Biochemist: Which surface of the target, enamine/imine deaminase, does this nanobody cover? Here are the sequences.

Target: MSSELKKLGGSKRFSAIAIHNDVVHLAGQVSQLVEGDITEQSKDVFAKVDSLLAEAGTTRENVFSVQIWLADMREYDEMNKVWDAWVADLNAAPTRVCVEARMAKPHYKIEVLVLAAL

Starting nanobody: QVQLQESGGGLVQAGGSLRLSCAASGSISFAATMGWYRQAPGKQRELLASIFGTTNPRYADSVKDRFTISRDNAKNTVYLQINSLKPEDTAVYYCNSDDGGYYDDDDNYWGQGTQVTVSS

Co-folded model of the target and the binder:
């Protein structure tokens, strides 16, 4: 077990990835889309998560915790259609919480925070 | 600090193609979203394409069948292939790097632009 702390892909304010004790921590992910419904933004966010997991040296199979913020909980069922597809091939889905929050920019409909095993 | 420099613009006949390049003066973060924008005289700057990583491109509907963004992290370079050019594509094309932060003031970089002129 490695106790080394790694921080990767940093901006001045935060890192995109941190790895400690074989746990991968991703920064919160929002969509690249300025315009896009909850389905389009959710697909984009989970694609970004997959790219960051690969950069960290792990995969979707090793995700064990996901926190989801929605701008509008009335869109929960539509977001879940994308989520269900994203976890469909996993042996078991990760733990999850989904709540409503006002995010940093008004066009963000979803933000996702992911923890994975290395 | 990252500085971005666009190249590959020029004068081209309608129906032609150009490949725009955006070279960075330092390592571009793998977590940065790279984008191409354009601005025609009297118009607002518009987003044409963006890419996160090397495999997650997004396109404006107006260009999705004609433009292709790609990114080579080893060369610190982002490309925009622009095909089937029309006179209305005439504009200054800008490269952008956005590190995706909630507070993007210090991590949002722009090039100086490259002129694309499409003659009929």
């Amino acid at each position: 077990m490695s106790s080394e702390l790694k921080k990767l892909g940093g901006s001045k304010r935060f890192s995109a990835i941190a790895i400690h004790n074989d746990v991968v921590h991703l920064a919160g992910q929002v969509s690249q889309l300025v315009e896009g419904d909850i389905t389009e933004q959710s697909k984009d966010v989970f694609a970004k998560v997959d790219s960051l997991l690969a950069e960290a040296g792990t995969t979707r199979e090793n995700v064990f915790s996901v926190q989801i913020w929605l701008a509008d909980m009335r869109e929960y069922d539509e977001m879940n259609k994308v989520w269900d597809a994203w976890v469909a091939d996993l042996n078991a889905a990760p733990t999850r919480v989904c709540v409503e929050a006002r995010m940093a920019k008004p066009h963000y409909k979803i933000e996702v925070l992911v923890l994975a095993a290395l | 600090q990252v500085q971005l420099q666009e190249s590959g613009g020029g004068l081209v006949q309608a129906g032609g193609s150009l490949r725009l390049s955006c070279a960075a003066s330092g390592s571009i973060s793998f977590a940065a979203t790279m984008g191409w924008y354009r601005q025609a005289p009297g118009k607002q700057r518009e987003l044409l394409a963006s890419i996160f990583g090397t495999t997650n491109p997004r396109y404006a509907d107006s260009v999705k069948d004609r433009f292709t963004i790609s990114r080579d992290n080893a060369k610190n370079t982002v490309y925009l292939q622009i095909n089937s050019l029309k006179p209305e594509d005439t504009a200054v094309y800008y490269c952008n790097s956005d590190d995706g932060g909630y507070y993007d003031d210090d991590d949002n970089y722009w090039g100086q632009g490259t002129q694309v002129t499409v003659s009929s």

Structural biologist: It covers one face of a helix and the neighboring strands and loops. The structures, and the calls on whether a change helps, harms or spares binding, are computed rather than measured. Numbering runs sequentially along each chain, without an antibody scheme.

Biochemist: The first candidate changes the nanobody from F to T at position 30 and F to Q at position 52. What do those rings touch?

Structural biologist: F30, in CDR1, rests against target L8, G9, I17, L52 and E55, and F52, in CDR2, against target K48, S51 and L52. The candidate is predicted to bind far more weakly. It has no reliable placement, plausibly because two nonpolar contact surfaces become polar at once.

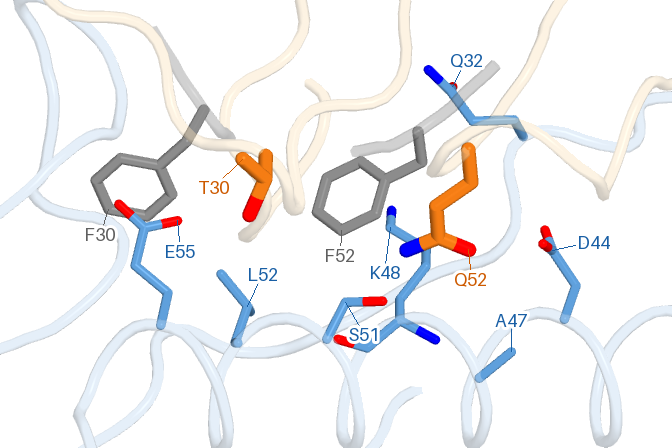
F to T at position 30 and F to Q at position 52 near target K48, L52 and E55, with old side chains gray, new ones orange and target residues blue. Dashes in these pictures mark polar contacts in a single prediction; the text goes by what most predictions agree on, which may be fewer bonds.

Biochemist: What about F to L at position 30 with D to P at position 107?

Structural biologist: Binder F30 covers the patch around target I17, while D107, in CDR3, only grazes target S11 and K12. This comes out far behind in the prediction, with no dependable binding geometry. Leucine may underfill the patch, or proline may distort the loop.

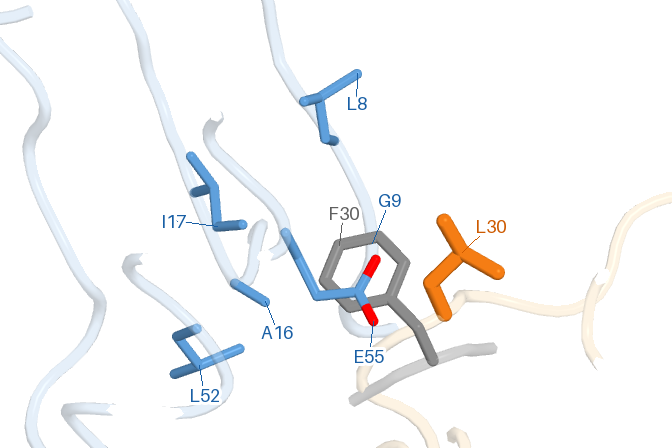
F to L at position 30, beside target L8, I17 and L52.

Biochemist: And F to Q at position 52 with G to P at position 100?

Structural biologist: Binder F52 lies on the target helix, and G100, in CDR3, brushes target F14. The pair is computed to be strongly unfavorable. The complex is too uncertain to read, so either the missing ring or a stiffened CDR3 could be responsible.

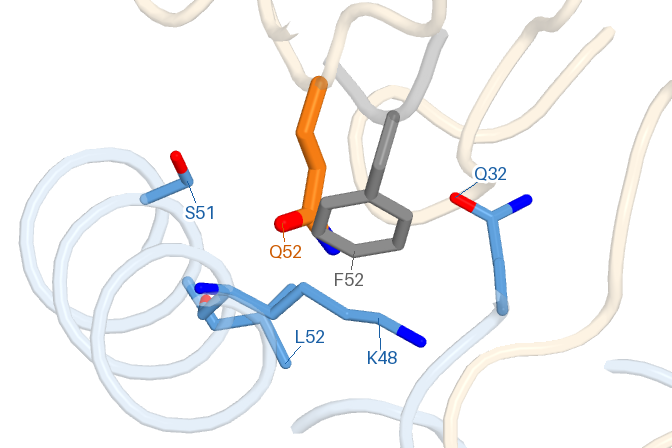
F to Q at position 52, beside target Q32, K48, S51 and L52.

Biochemist: Next come I to A at position 51, R to I at position 58 and Y to K at position 103.

Structural biologist: In CDR2, I51 skims target Q32, and R58 lies against target L33 and forms a salt bridge with D44. Y103, in CDR3, hardly reaches target R13. The modelled interface improves, and this becomes the working design.

Binder I58 fits against target Q32, L33 and D44, so nonpolar packing may suit this spot better than an exposed charge pair. Binder A51 and K103 make only glancing contacts. Elsewhere, binder T54 gains hydrogen bonds to target S51 as F52 leaves that residue. No single replacement can take the credit.

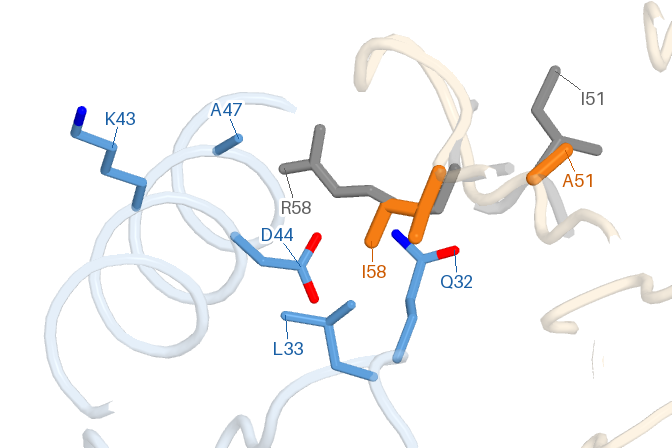
R to I at position 58 and I to A at position 51, near target Q32, L33 and D44.

Biochemist: From there, how do F to Y at position 30 and K to D at position 103 fare?

Structural biologist: Binder F30 now also reaches target A16, and K103 lightly touches target R13, K105 and Y108. The candidate comes out behind in the prediction. Y30 hydrogen-bonds to the backbone of target G9 but loses A16, and D103 grazes only R13. A hydroxyl may sit poorly in that greasy patch, though the charge reversal could also matter.

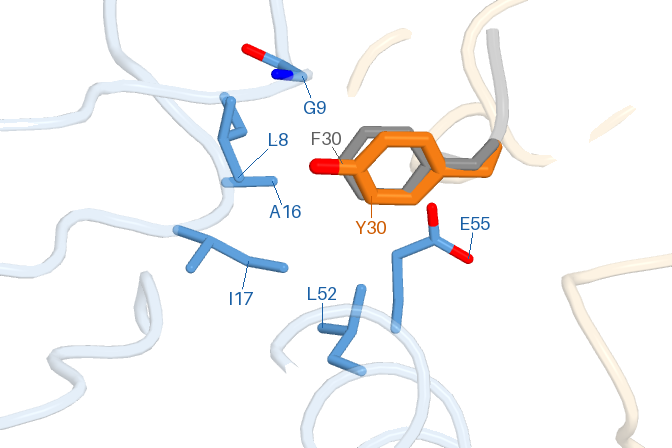
F to Y at position 30, beside target G9, A16 and I17.

Biochemist: Suppose we take I to D at position 58 and Y to F at position 102.

Structural biologist: Binder I58 meets target Q32, L33 and D44. Y102, in CDR3, contacts target F14, V30 and A104 and hydrogen-bonds to E111. The modelled interface deteriorates sharply. D58 retains just a faint contact with L33, perhaps repelled by target D44. F102 still touches F14 and E111 but lacks the bonding hydroxyl, and binder S50 loses its hydrogen bond to target Q32.

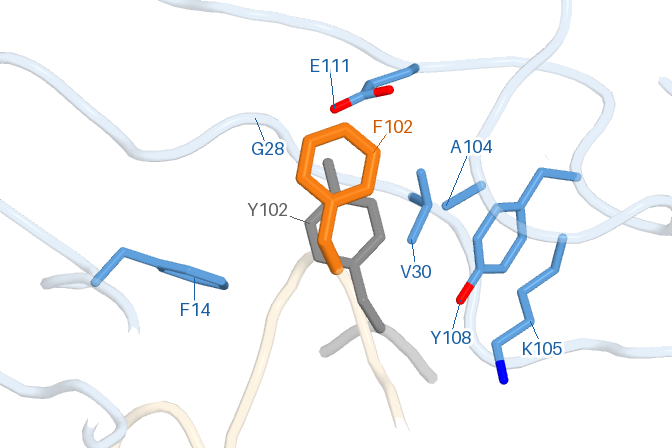
Y to F at position 102, among target F14, V30, A104 and E111.

Biochemist: What follows from F to W at position 30 and T to L at position 54?

Structural biologist: Binder F30 occupies its usual patch, and T54, in CDR2, hydrogen-bonds to target S51 through both backbone and side chain. This candidate is predicted to bind more weakly. W30 loses target A16, and L54 keeps only the backbone bond. Ring bulk or the missing hydroxyl may outweigh new hydrogen bonds elsewhere, to target G9 and S11.

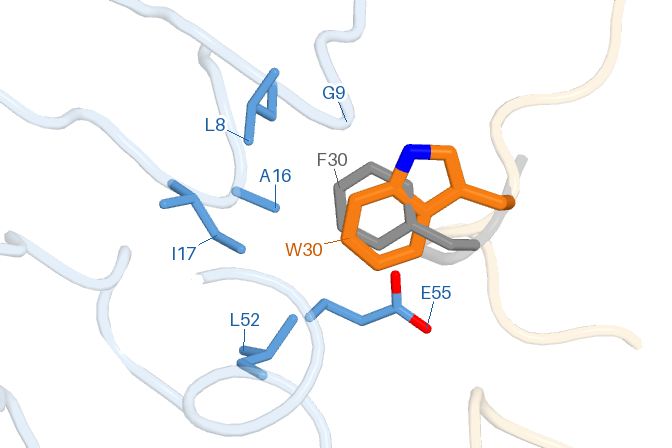
F to W at position 30, beside target L8, A16 and L52.

Biochemist: And F to Y at position 52, again with T to L at position 54?

Structural biologist: Binder F52 sits against target Q32, K48 and L52, near T54's bonds to S51. The combination is computed to be highly unfavorable. Y52 keeps the same partners, L54 trades a hydrogen bond for packing on S51, and binder T55 loses its bond to target Q32. Those lost bonds may contribute, but the contacts hardly explain so large a drop.

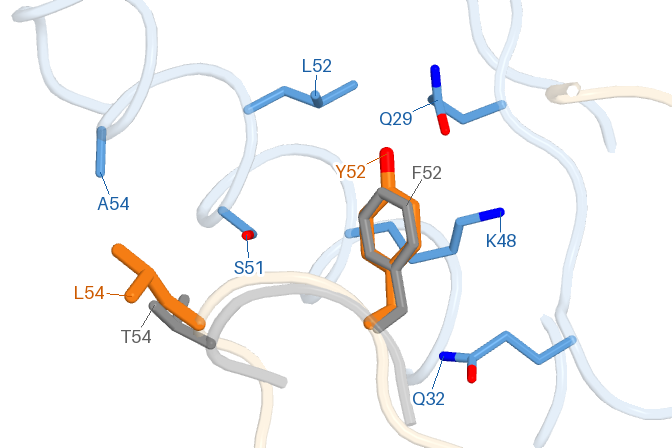
F to Y at position 52 and T to L at position 54, near target Q32, K48 and S51.

Biochemist: How about F to V at position 30, S to D at position 50 and T to S at position 54?

Structural biologist: Binder F30 covers the nonpolar patch, while S50, in CDR2, and T54 hydrogen-bond to target Q32 and S51 respectively. The prediction puts this far behind, without a trustworthy docking arrangement. Valine may be too small, and aspartate may bring charge into a confined space.

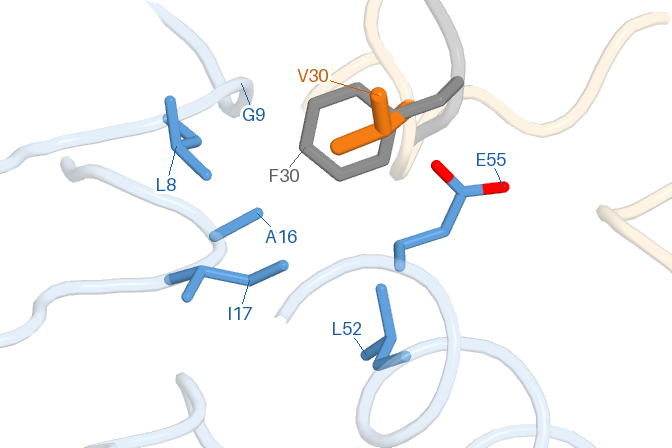
F to V at position 30, beside target L8, I17 and L52.

Biochemist: Then F to G at position 52, G to L at position 53 and Y to F at position 102?

Structural biologist: Binder F52 leans on the helix, its neighbor G53 skims target S51, and Y102 bonds to target E111. Binding is predicted to be much weaker. No placement is convincing. Stripping away the ring at 52 is a plausible cause, though it is not isolated here.

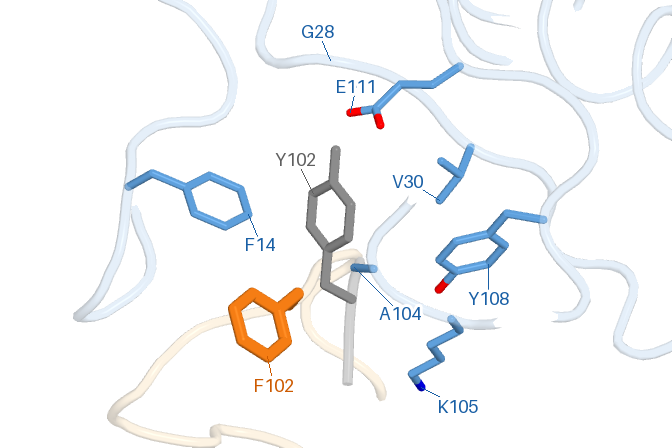
Y to F at position 102 near target F14 and E111, with the variant laid onto the earlier design's pose.

Biochemist: What if G to L at position 53 comes with D to N at position 104?

Structural biologist: Binder G53 has little contact with target S51, while D104, in CDR3, forms a salt bridge with target R13. The modelled interface deteriorates. L53 now presses on S51, but N104 scarcely meets R13, and binder F30 and F52 both shed contacts. Losing the charge probably costs something, and leucine may nudge the rings out of place.

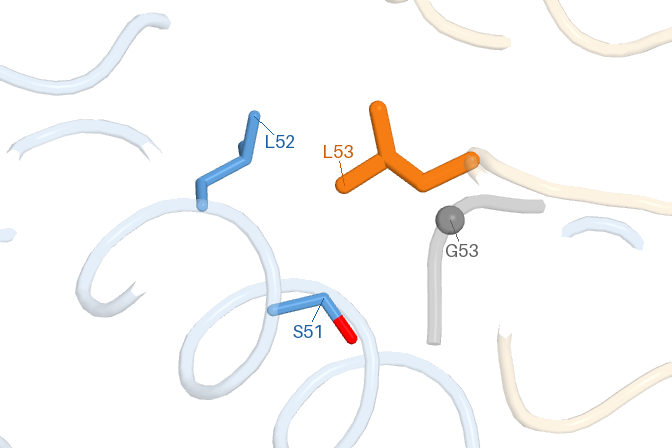
G to L at position 53, beside target S51 and L52.

Biochemist: Consider F to L at position 30 with T to M at position 55.

Structural biologist: Binder F30 spans from target L8 to the helix. T55, in CDR2, hydrogen-bonds to target Q32 and rests on A47 and K48. This is computed to be very unfavorable. L30 reaches only target L8 and G9, albeit with a backbone hydrogen bond, and M55 keeps the packing without the Q32 bond. Leucine seems unable to span the patch, and polar contacts gained elsewhere apparently fail to compensate.

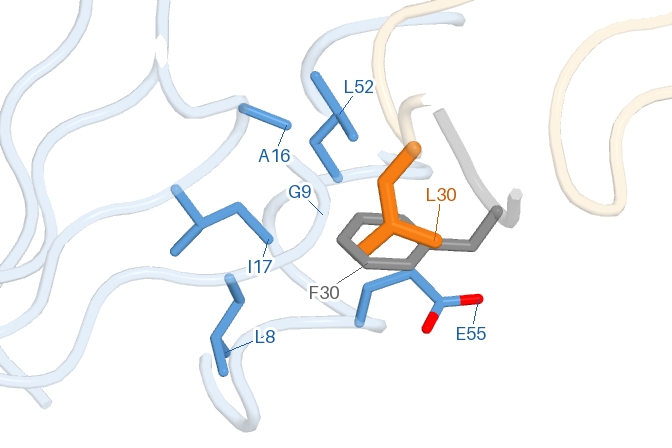
F to L at position 30, with target L8, G9, I17 and L52.

Biochemist: And F to E at position 52, G to N at position 53 and T to S at position 55?

Structural biologist: All three binder residues face the helix, F52 and T55 touching target K48 and G53 grazing S51. The candidate falls far behind in the prediction. Its position on the target is unresolved, but a carboxylate is probably a poor substitute for a ring beside target L52, even with K48 nearby.

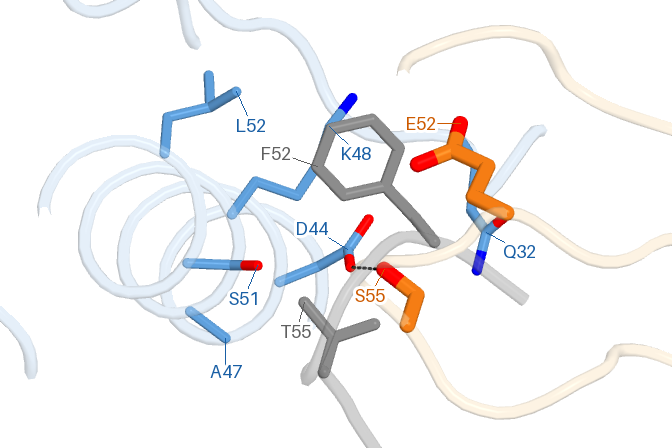
F to E at position 52 and T to S at position 55, near target Q32, K48 and L52.

Biochemist: What about G to S at position 100 and D to E at position 107?

Structural biologist: Binder G100 brushes target F14, and D107 just reaches target S11, K12 and R13. The candidate is predicted to bind more tightly and becomes the working design. S100 settles against F14. E107 hydrogen-bonds to S11 and the backbone of K12 and R13, and forms a salt bridge with R13. Glutamate's extra methylene probably supplies the reach, although both replacements may contribute.

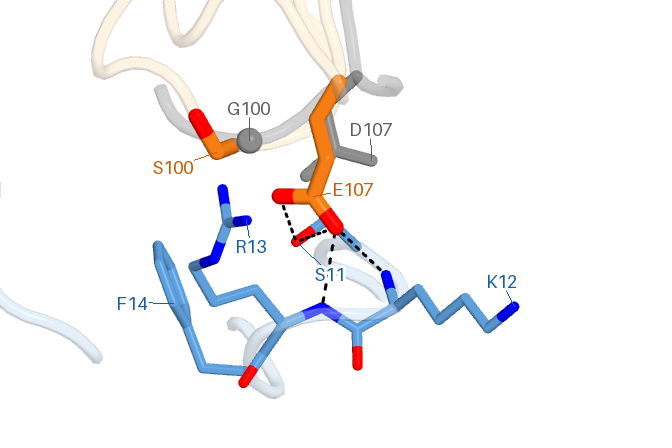
D to E at position 107 and G to S at position 100, beside target S11, K12, R13 and F14.

Biochemist: Next are S to G at position 100, a reversion, and Y to G at position 102.

Structural biologist: Binder S100 touches target F14. Y102 contacts target F14, V30, Y108 and E111, with hydrogen bonds to G28, Y108 and E111. The pair is computed to be favorable, and both replacements enter the working design.

G102 keeps its backbone bond to Y108, G100 again merely grazes F14, and binder E107 loses its salt bridge. Meanwhile, binder K103 gains packing on target V30 and A104 and a salt bridge with E111. Removing the ring appears to let the neighboring lysine take over that site and pair with its negative charge.

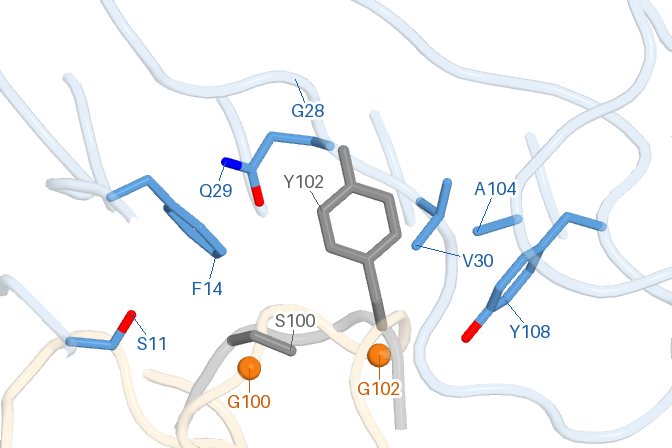
Y to G at position 102 and S to G at position 100, near target F14, G28, V30 and Y108.

Biochemist: How do S to T at position 50 and F to V at position 52 compare with that?

Structural biologist: Binder S50 hydrogen-bonds to target Q32, and F52 covers Q32, K48 and L52. This candidate is predicted to bind far more weakly, and no credible complex emerges. Valine may fall short of the helix, or threonine's methyl may crowd Q32.

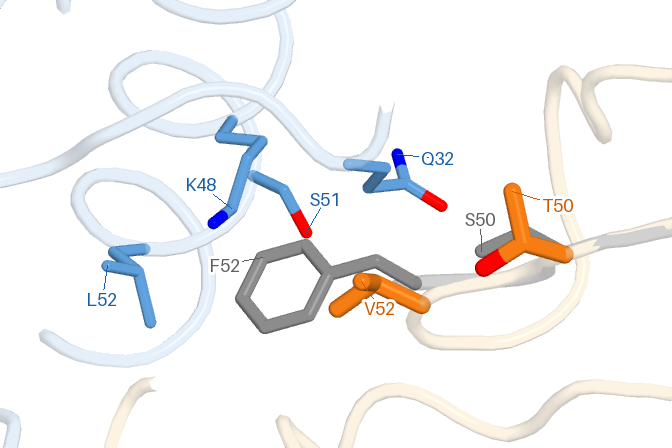
F to V at position 52 and S to T at position 50 near target Q32, K48 and L52, with the variant laid onto the earlier design's pose.

Biochemist: And I to R at position 58 with G to W at position 102?

Structural biologist: Binder I58 lies against target Q32 and L33, and the G102 backbone bonds to target Y108. The modelled interface deteriorates greatly. R58 recovers its salt bridge with target D44, but W102 finds no stable partner, and binder K103 loses target V30. Tryptophan may disturb the loop shape that seats the lysine, though arginine could share the cost.

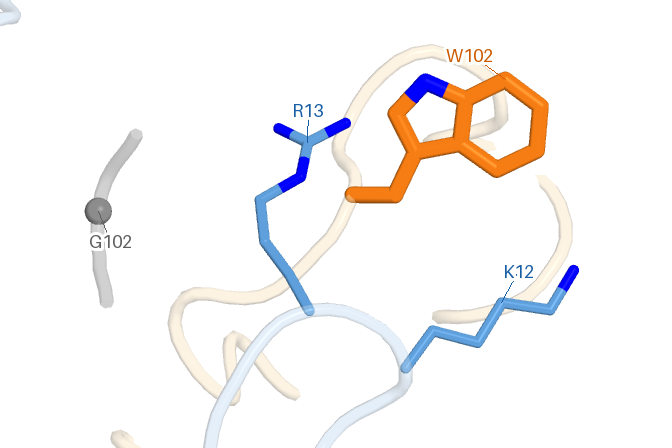
G to W at position 102 near target K12 and R13, with the old binder laid onto the new pose.

Biochemist: Which design leads overall?

Structural biologist: The one carrying I to A at position 51, R to I at position 58, Y to G at position 102, Y to K at position 103 and D to E at position 107. It comes out far ahead of the start in the prediction, with a confidently modelled interface.

Final nanobody: QVQLQESGGGLVQAGGSLRLSCAASGSISFAATMGWYRQAPGKQRELLASAFGTTNPIYADSVKDRFTISRDNAKNTVYLQINSLKPEDTAVYYCNSDDGGGKDDDENYWGQGTQVTVSS

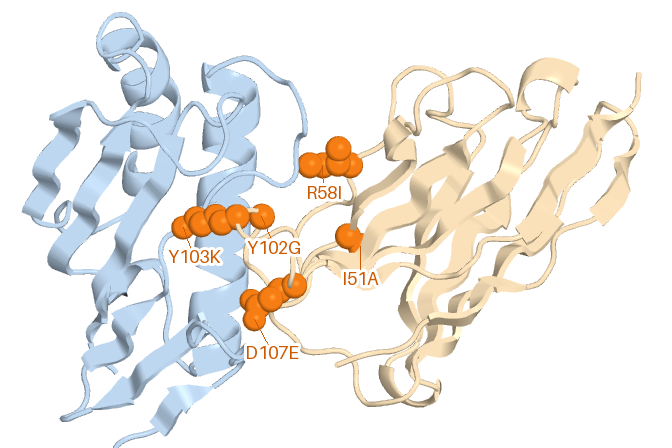
The whole final complex, with the target pale blue, the binder pale orange and side chains that differ from the start as orange spheres.

Biochemist: So what does this target want from a binder?

Structural biologist: The predictions favor phenylalanine at binder position 30, against target L8, I17 and L52, and at position 52, against the helix. Every candidate replacing either falls behind, although always with other replacements alongside. They also favor small hydroxyl side chains at binder 50, 54 and 55, bonding to target Q32 and S51, and isoleucine at 58 beside target L33.

In CDR3, they favor glycine at 102 next to a lysine at 103 that reaches target E111, and glutamate at 107 for target S11 and the K12 backbone. Acidic binder residues complete the fit, with D104 and D106 pairing with target R13, and D105 with target K105. The predictions argue against resizing the two rings or making them polar, placing an acid near target D44, neutralizing binder D104, and adding bulk at binder 53 or 102.